# Binding a charged patch on LYR motif-containing protein 9

This site on LYR motif-containing protein 9 posed a mixed chemical problem. Its helices displayed arginines and histidines alongside exposed hydrophobic side chains, and the adjoining loop was acidic. An antibody Fv had to accommodate both signs of charge while replacing the hydrogen bonds that polar groups lose when water is pushed out.

Target sequence: MAPLPGAELVQRPLQLYRYLLCCCRQLPTQGIQEHYKHAVRQSFRVHADEDNPERIQQIIKRAIEDADWVMNKYRKQH

Starting Fv: VH: EVQLVESGGGLVQPGGSLRLSCAASGFTRRISSMHWVRQAPGKGLEWVAYISTSLGFIYYADSVKGRFTISADTSKNTAYLQMNSLRAEDTAVYYCARLRGPDEGGHGGLHYWGQGTLVTVSS VL: DIQMTQSPSSLSASVGDRVTITCRASQSIYDDLAWYQQKPGKAPKLLIYSATSLQSGVPSRFSGSRSGTDFTLTISSLQPEDFATYYCQQYEDYPWTFGQGTKVEIK

Predicted starting complex, target first:
């Protein structure tokens, strides 16, 4: 299951960025939120010149799957 | 040889406009991202703007937001800074700069810099 | 916005001295800090990235360290060519911001 509603609408990197930051805000503590926000920012700096459409879509798919895994991890800890 | 070259600087009156260009050459990938950093005479460095056309990111410093527009043409390996409503405090040397990419072993920091182009805003 | 407070604003030292420049971030930036050297009339040159990593081609007398939000650039044995202005810069979040700079003068 997607971590938040609207995952299916994420097709472009900026949409992914905004979506992942929204996911971070749902995490249970400020420390965990800031940890994952940092990871998101770092990842997007690394990919600033990626322009292959197929690779971009693969990255988006994996990022949403990883966000779902992280969100479920901390959901179970409440 | 990797190179960034700025052009388009000059003297302009307050309220005027200039367009700066940053031509990139020698990079193994075509560029789709660029930073602009400026330095007023005798002063420190100020980050101005960033674009990545592949990410769809555009960010500005508050001091230039609404007046400056950053753009890039990846097919020409060139980035631009359109500067409108220029003020005296915009007087500076303007640099374009970029990170080393992951295929170059880079992780952060602005490694590539142009030589700078001087913009003077004066009556 | 993340403020970078750099100190001192200037210093004078002799060749061979150990020089330390500090930079404090107004909030956590992790290791997303760079140090630059700038000589008059020239573009900045990246010295350190990721707070502690030495850029290739930079002499080993330069080093960076981090303690929380406090960052330090150290020149272990100052050389005549190290006369320059040094800047820290965070790249954790937009807008990216620089410290105000430290001018190092050789006696």
């Amino acid at each position: 299951m997607a971590p938040l509603p609207g995952a299916e609408l994420v097709q472009r990197p900026l949409q992914l960025y905004r979506y992942l930051l929204c996911c971070c805000r749902q995490l249970p503590t400020q420390g965990i939120q800031e940890h994952y926000k940092h990871a998101v920012r770092q990842s997007f700096r690394v990919h600033a010149d990626e322009d292959n459409p197929e690779r971009i879509q693969q990255i988006i798919k994996r990022a949403i799957e990883d966000a779902d895994w992280v969100m479920n991890k901390y959901r179970k800890q409440h | 040889e990797v190179q960034l070259v700025e052009s388009g600087g000059g003297l302009v009156q307050p309220g005027g406009s200039l367009r700066l260009s940053c031509a990139a050459s020698g990079f193994t990938r075509r560029i789709s991202s660029m930073h602009w950093v400026r330095q007023a005479p005798g002063k420190g460095l100020e980050w101005v703007a960033y674009i990545s056309t592949s990410l769809g990111f555009i960010y500005y410093a508050d001091s230039v937001k609404g007046r400056f527009t950053i753009s890039a043409d990846t097919s020409k390996n060139t980035a631009y800074l359109q500067m409108n409503s220029l003020r005296a405090e915009d007087t500076a040397v303007y640099y374009c700069a970029r990170l080393r990419g992951p295929d170059e072993g880079g992780h952060g920091g602005l490694h590539y810099w142009g030589q700078g182009t001087l913009v003077t805003v004066s009556s | 916005d993340i403020q970078m407070t750099q100190s001192p604003s200037s210093l004078s030292a002799s060749v061979g001295d150990r020089v330390t420049i500090t930079c404090r971030a107004s909030q956590s930036i992790y290791d997303d800090l760079a140090w630059y050297q700038q000589k008059p009339g020239k573009a900045p040159k990246l010295l350190i990235y990721s707070a502690t990593s030495l850029q290739s081609g930079v002499p080993s007398r330069f080093s960076g360290s981090r303690s929380g939000t406090d960052f330090t650039l150290t020149i272990s044995s100052l050389q005549p060519e190290d006369f320059a202005t040094y800047y820290c810069q965070q790249y954790e979040d937009y807008p990216w911001t620089f410290g105000q700079g430290t001018k190092v003068e050789i006696k």

All structures and binding effects described here were computed, not measured. H: and L: mark the antibody's heavy and light chains, each numbered sequentially, and residues without a prefix belong to the target. Each design was made from the template, meaning the best design up to that point.

## 1. H:S52I

In CDR-H2, H:S52 hydrogen-bonded to the backbone of A48. With isoleucine there, the design was a far poorer predicted binder. No reliable pose emerged, but a branched hydrocarbon cannot make that bond and probably crowded the target's loop.

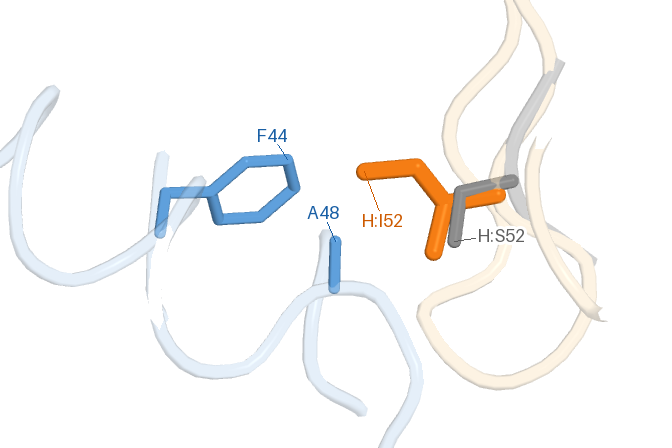
H:S52I beside F44 and A48, with the old side chain gray, the new one orange and target residues blue. In every panel, a dashed line is a polar contact in that particular model; some don't hold up in repeat predictions, and the text doesn't count them.

## 2. H:R98H + L:D93Y

Both original residues formed salt bridges, H:R98 in CDR-H3 with D49 and L:D93 in CDR-L3 with R41. The pair came out behind in the prediction, and its placement was uncertain. Tyrosine is neutral and histidine mostly so, making lost charge pairing a likely cause, though neither swap was isolated.

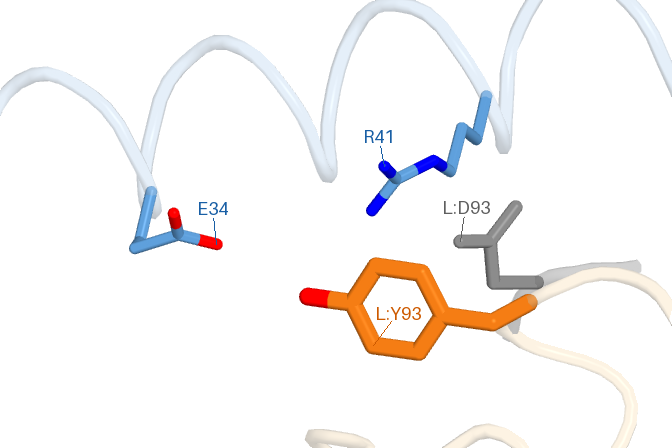
L:D93Y near E34 and R41, with the variant overlaid on the template's pose.

## 3. H:F57M

The ring of H:F57 in CDR-H2 lay against L14, Y17 and F44. Predicted binding was essentially unchanged with methionine, so the template stayed. H:M57 kept only the Y17 contact, while H:S52 gained packing against A48. A flexible hydrophobic side chain seemed an adequate substitute for the ring.

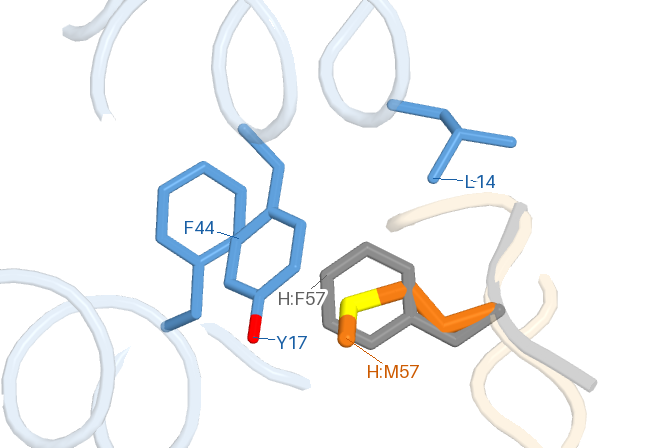
H:F57M with L14, Y17 and F44.

## 4. H:S33Y + H:G56E

H:S33 in CDR-H1 rested against A48 and hydrogen-bonded to D49 through both backbone and side chain. H:G56 in CDR-H2 only grazed L14. This design ranked far lower and had no dependable pose. Tyrosine may have been too large for the serine's place against the loop, although replacing a flexible glycine with a charged residue could also have hurt.

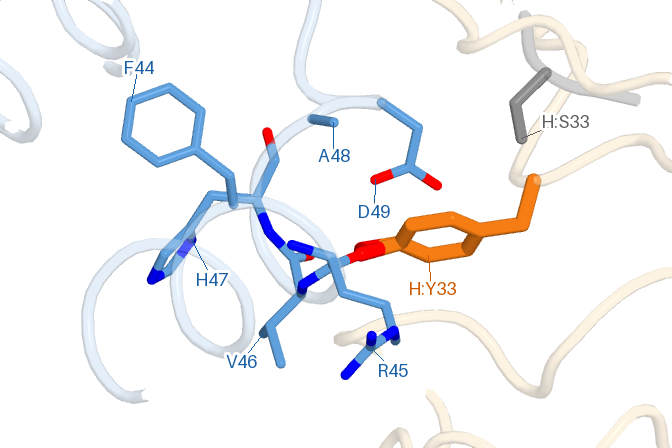
H:S33Y with F44, R45, V46, H47, A48 and D49.

## 5. L:Y30F

In CDR-L1, L:Y30 leaned on H38 and hydrogen-bonded to the backbone of E34. Removing its hydroxyl improved predicted binding, and this design became the template. The phenylalanine lost the hydrogen bond but contacted H35 as well as H38. Ring packing was probably the useful part, since a hydroxyl's bond does not always repay the cost of shedding water.

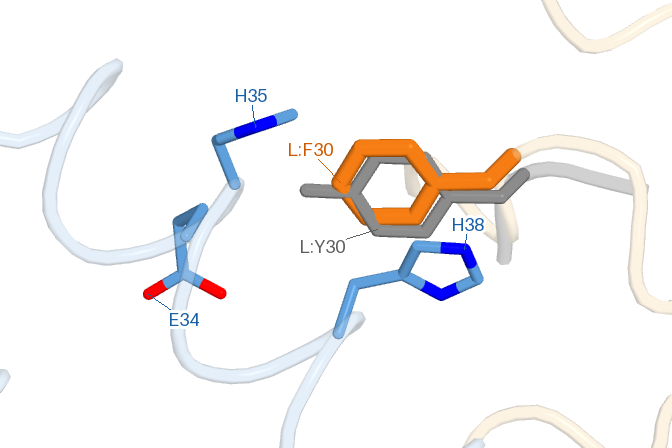
L:Y30F beside E34, H35 and H38.

## 6. H:L55R

H:L55 in CDR-H2 sat against F44 and A48, with a backbone-to-backbone hydrogen bond to L14. Arginine sharply reduced predicted binding. The complex could not be modelled with confidence, but a long, charged side chain plausibly fitted badly on this nonpolar patch.

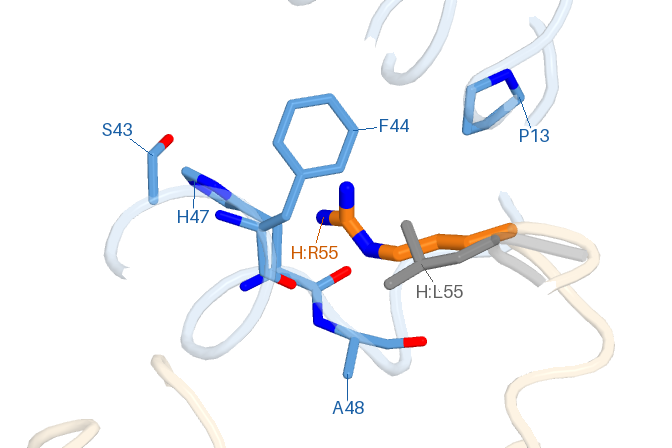
H:L55R with P13, S43, F44, H47 and A48.

## 7. H:F57W + L:D93G

H:F57 covered L14, Y17 and F44, while L:D93 lay along R41 and paired with its charge. The result was a poorer predicted binder.

Tryptophan retained Y17 and F44 but lost L14, and glycine made no lasting target contact. The neighboring L:E92 also lost its hydrogen bond and packing with H38, although L:D32 gained contact with H38 and a hydrogen bond to Q42. A loosened CDR-L3 was a reasonable explanation, but the larger ring may have contributed.

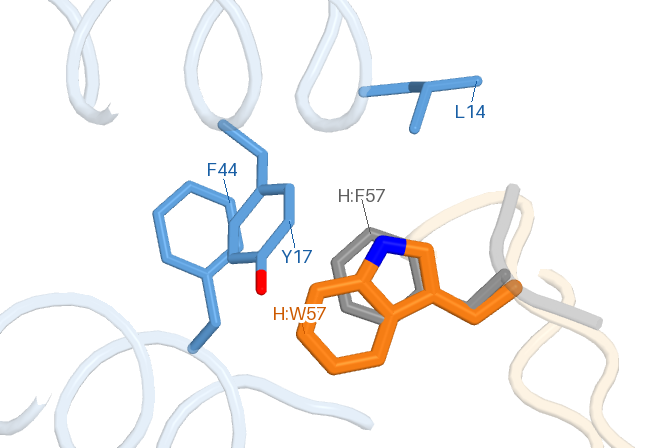
H:F57W with L14, Y17 and F44.

## 8. H:L55T + H:R98H

These swaps replaced the leucine against F44 and A48 and the arginine paired with D49. The design came out far behind in the prediction, without a trustworthy pose. Both designs carrying H:R98H had now lost ground, which cast suspicion on removing that salt bridge, though each included another swap.

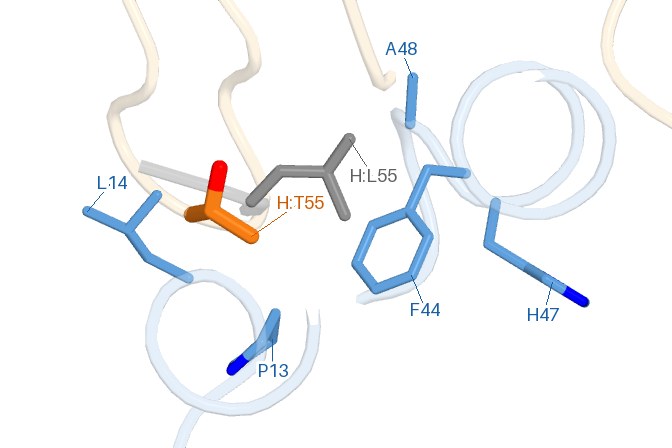
H:L55T overlaid on the template's pose, with P13, L14, F44, H47 and A48.

## 9. H:P102D + L:D93G

H:P102 in CDR-H3 touched V46, and L:D93 formed its salt bridge with R41. Predicted binding was greatly reduced, and no clear binding mode was found. Aspartate may have relaxed a loop shaped by proline while putting charge beside a hydrophobic residue. Losing the partner for R41 could have added to the damage.

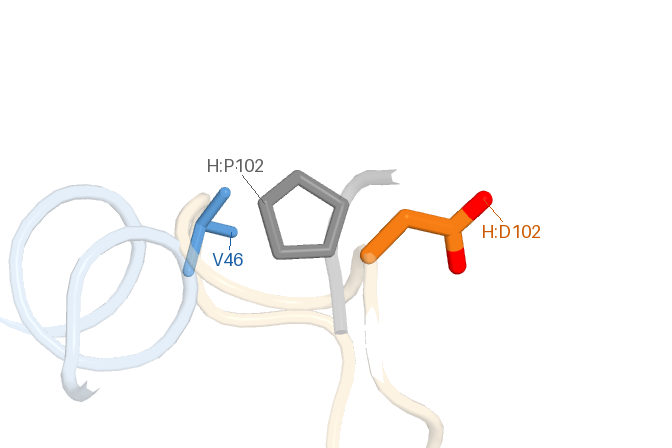
H:P102D near V46, with the variant superimposed on the template's pose.

## 10. H:L55T + H:G101R

H:L55 contacted F44, A48 and the backbone of L14, whereas H:G101 in CDR-H3 had no persistent target contact. This combination ranked higher, and both swaps entered the template.

Threonine settled against P13 and F44, the new arginine reached D49, and H:R29 in CDR-H1 gained a salt bridge with D51. Extra positive charge probably suited the acidic loop, although the credit could not be divided between the swaps. Threonine was evidently acceptable in this setting, which strengthened the case against H:R98H in design 8.

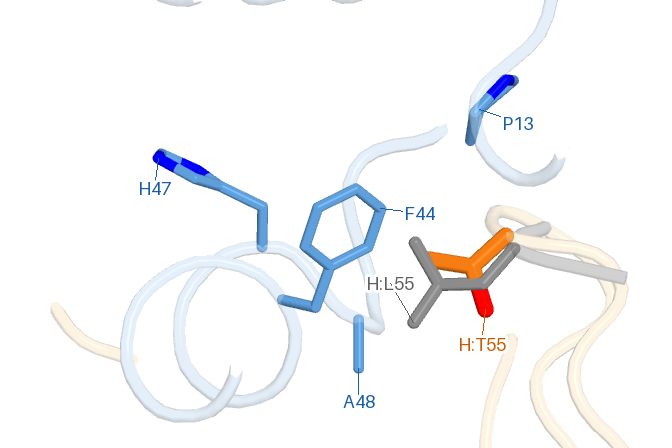
H:L55T with P13, F44, H47 and A48.

## 11. H:L99E

In the template, H:L99 of CDR-H3 lay against R45. The glutamate version was a much poorer predicted binder and could not be placed reliably. An acid near arginine can look attractive, but R45 already had L:D32 as a partner. The swap may have traded useful nonpolar packing for a poorly compensated charge.

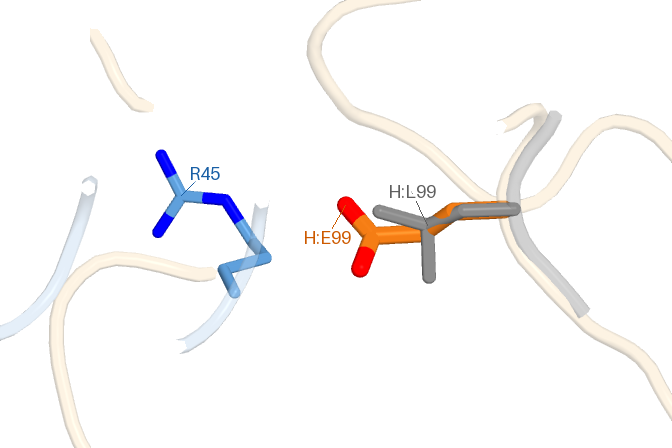
H:L99E near R45, overlaid on the template's pose.

## 12. H:F57M + H:H107S

H:F57 still touched L14, Y17 and F44, while H:H107 in CDR-H3 made no consistent contact with the target. The pair came out ahead in the prediction and was carried forward.

Methionine lay against Y17 and F44, serine made no stable contact either, and H:P102 lost its packing with V46. These contacts did not explain the gain. H:F57M alone had been neutral in design 3, so H:H107S or the changed background may have mattered.

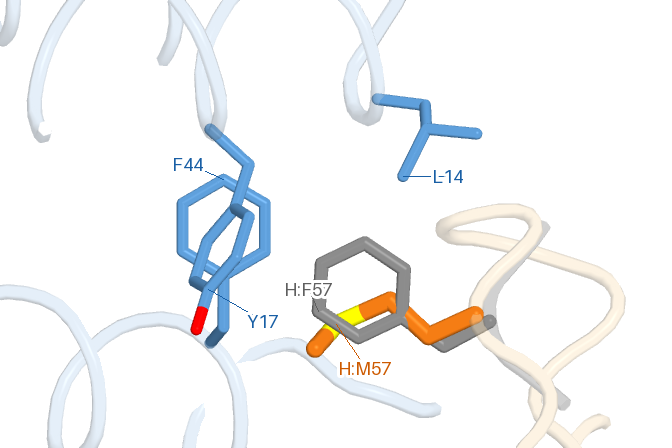
H:F57M beside L14, Y17 and F44.

## 13. L:D32S

L:D32 in CDR-L1 formed a salt bridge with R45. With serine, the design ranked about level with the template and was not adopted. Serine only brushed H38 and R45, while H:T55 gained a backbone hydrogen bond with L14. The salt bridge appeared dispensable, perhaps because L:Y91 and L:W96 also held R45.

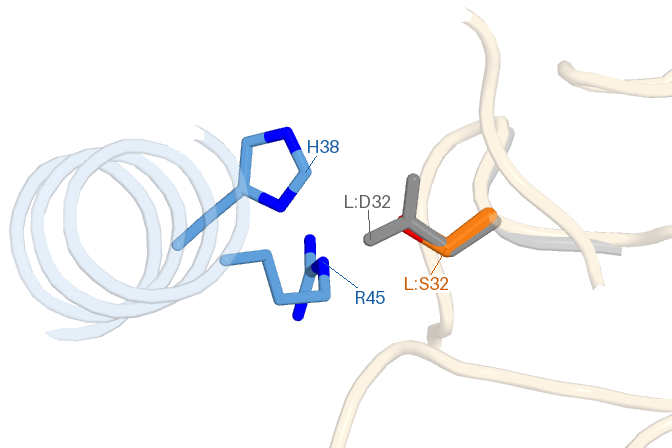
L:D32S with H38 and R45.

## 14. L:D32S + L:S53N

The aspartate paired with R45 was replaced again, this time alongside L:S53, a CDR-L2 residue with no regular target contact. Predicted binding stayed about the same, and the template was kept. L:S32 skimmed H38, L:N53 found no steady partner, and H:L99 gained packing against R45. This supported the idea that R45 could be accommodated without that salt bridge.

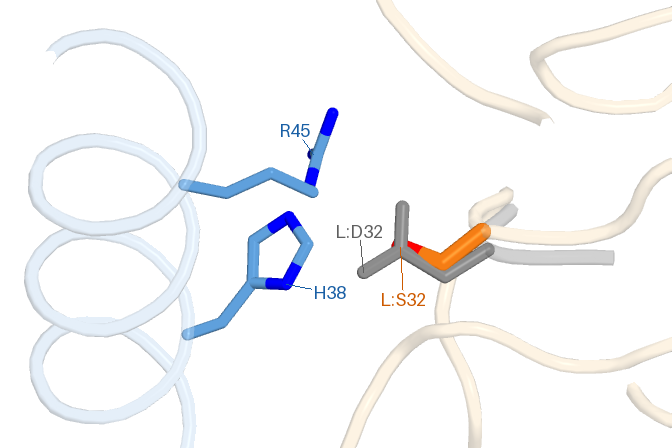
L:D32S beside H38 and R45.

## 15. H:S52N + L:D32N

H:S52 bonded to the backbone of A48, and L:D32 paired with R45. Asparagine at both positions left the design far behind in the prediction, with no credible pose. Since L:D32 had tolerated losing its charge and H:S52I had fared badly alone, crowding at H:52 was the likelier cause. A penalty from L:D32N could not be excluded.

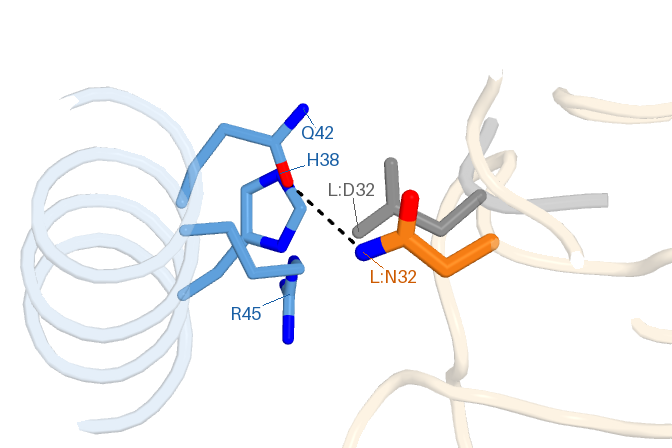
L:D32N with H38, Q42 and R45.

## 16. H:S33N + L:F30S

H:S33 hydrogen-bonded to D49, while L:F30 spread across E34, H35 and H38. The design ranked much lower, and its binding geometry was unresolved. Asparagine may have disturbed the close fit around D49, and serine could hardly replace the ring's packing surface. Either or both could have caused the drop.

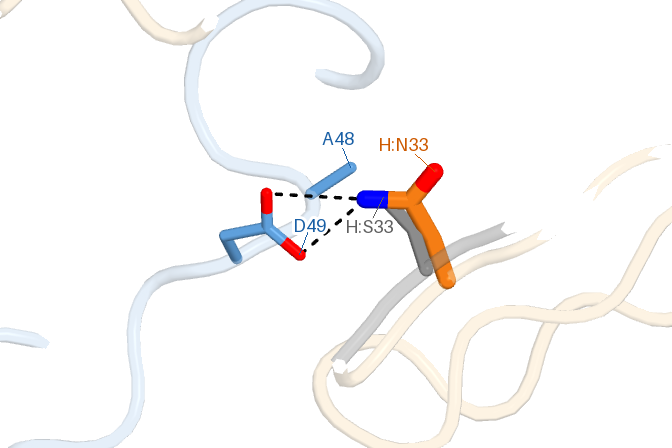
H:S33N with A48 and D49.

## The overall best and what the predictions favored

Design 12 was the best, carrying H:L55T + H:F57M + H:G101R + H:H107S + L:Y30F. It was a far better predicted binder than the starting Fv, and its interface was modelled with moderate confidence.

Final Fv: VH: EVQLVESGGGLVQPGGSLRLSCAASGFTRRISSMHWVRQAPGKGLEWVAYISTSTGMIYYADSVKGRFTISADTSKNTAYLQMNSLRAEDTAVYYCARLRRPDEGGSGGLHYWGQGTLVTVSS VL: DIQMTQSPSSLSASVGDRVTITCRASQSIFDDLAWYQQKPGKAPKLLIYSATSLQSGVPSRFSGSRSGTDFTLTISSLQPEDFATYYCQQYEDYPWTFGQGTKVEIK

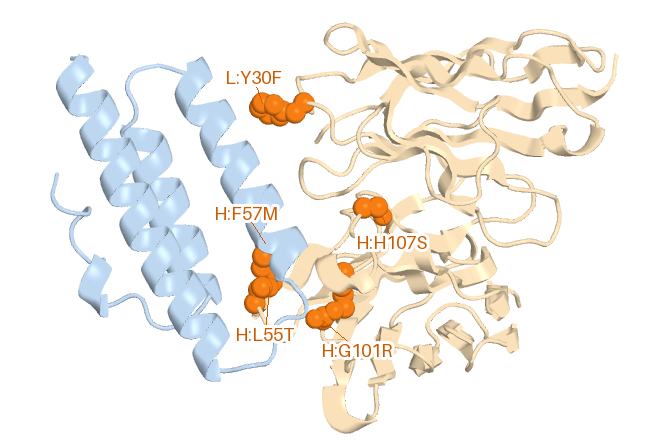
The whole final complex, with the target pale blue, the binder pale orange and side chains that differ from the start as orange spheres.

At the acidic loop, the predictions favored small hydrogen-bonding residues backed by positive charge. Serines at H:32, H:33, H:52 and H:54 engaged the stretch from A48 to E50, while arginines at H:98 and H:101 met D49. On the hydrophobic patch they favored uncharged packing, with threonine or leucine at H:55 and methionine or phenylalanine at H:57.

Along the helix, they favored phenylalanine at L:30 against the histidines, and the best model kept the acids L:E92 and L:D93 beside R41. Packing around R45 seemed to matter more than its salt bridge with L:D32.

The predictions argued most directly against bulk at H:52, arginine at H:55 and glutamate at H:99. On the less certain evidence of paired swaps, they also favored keeping H:33 small and preserving the charges of H:R98 and L:D93.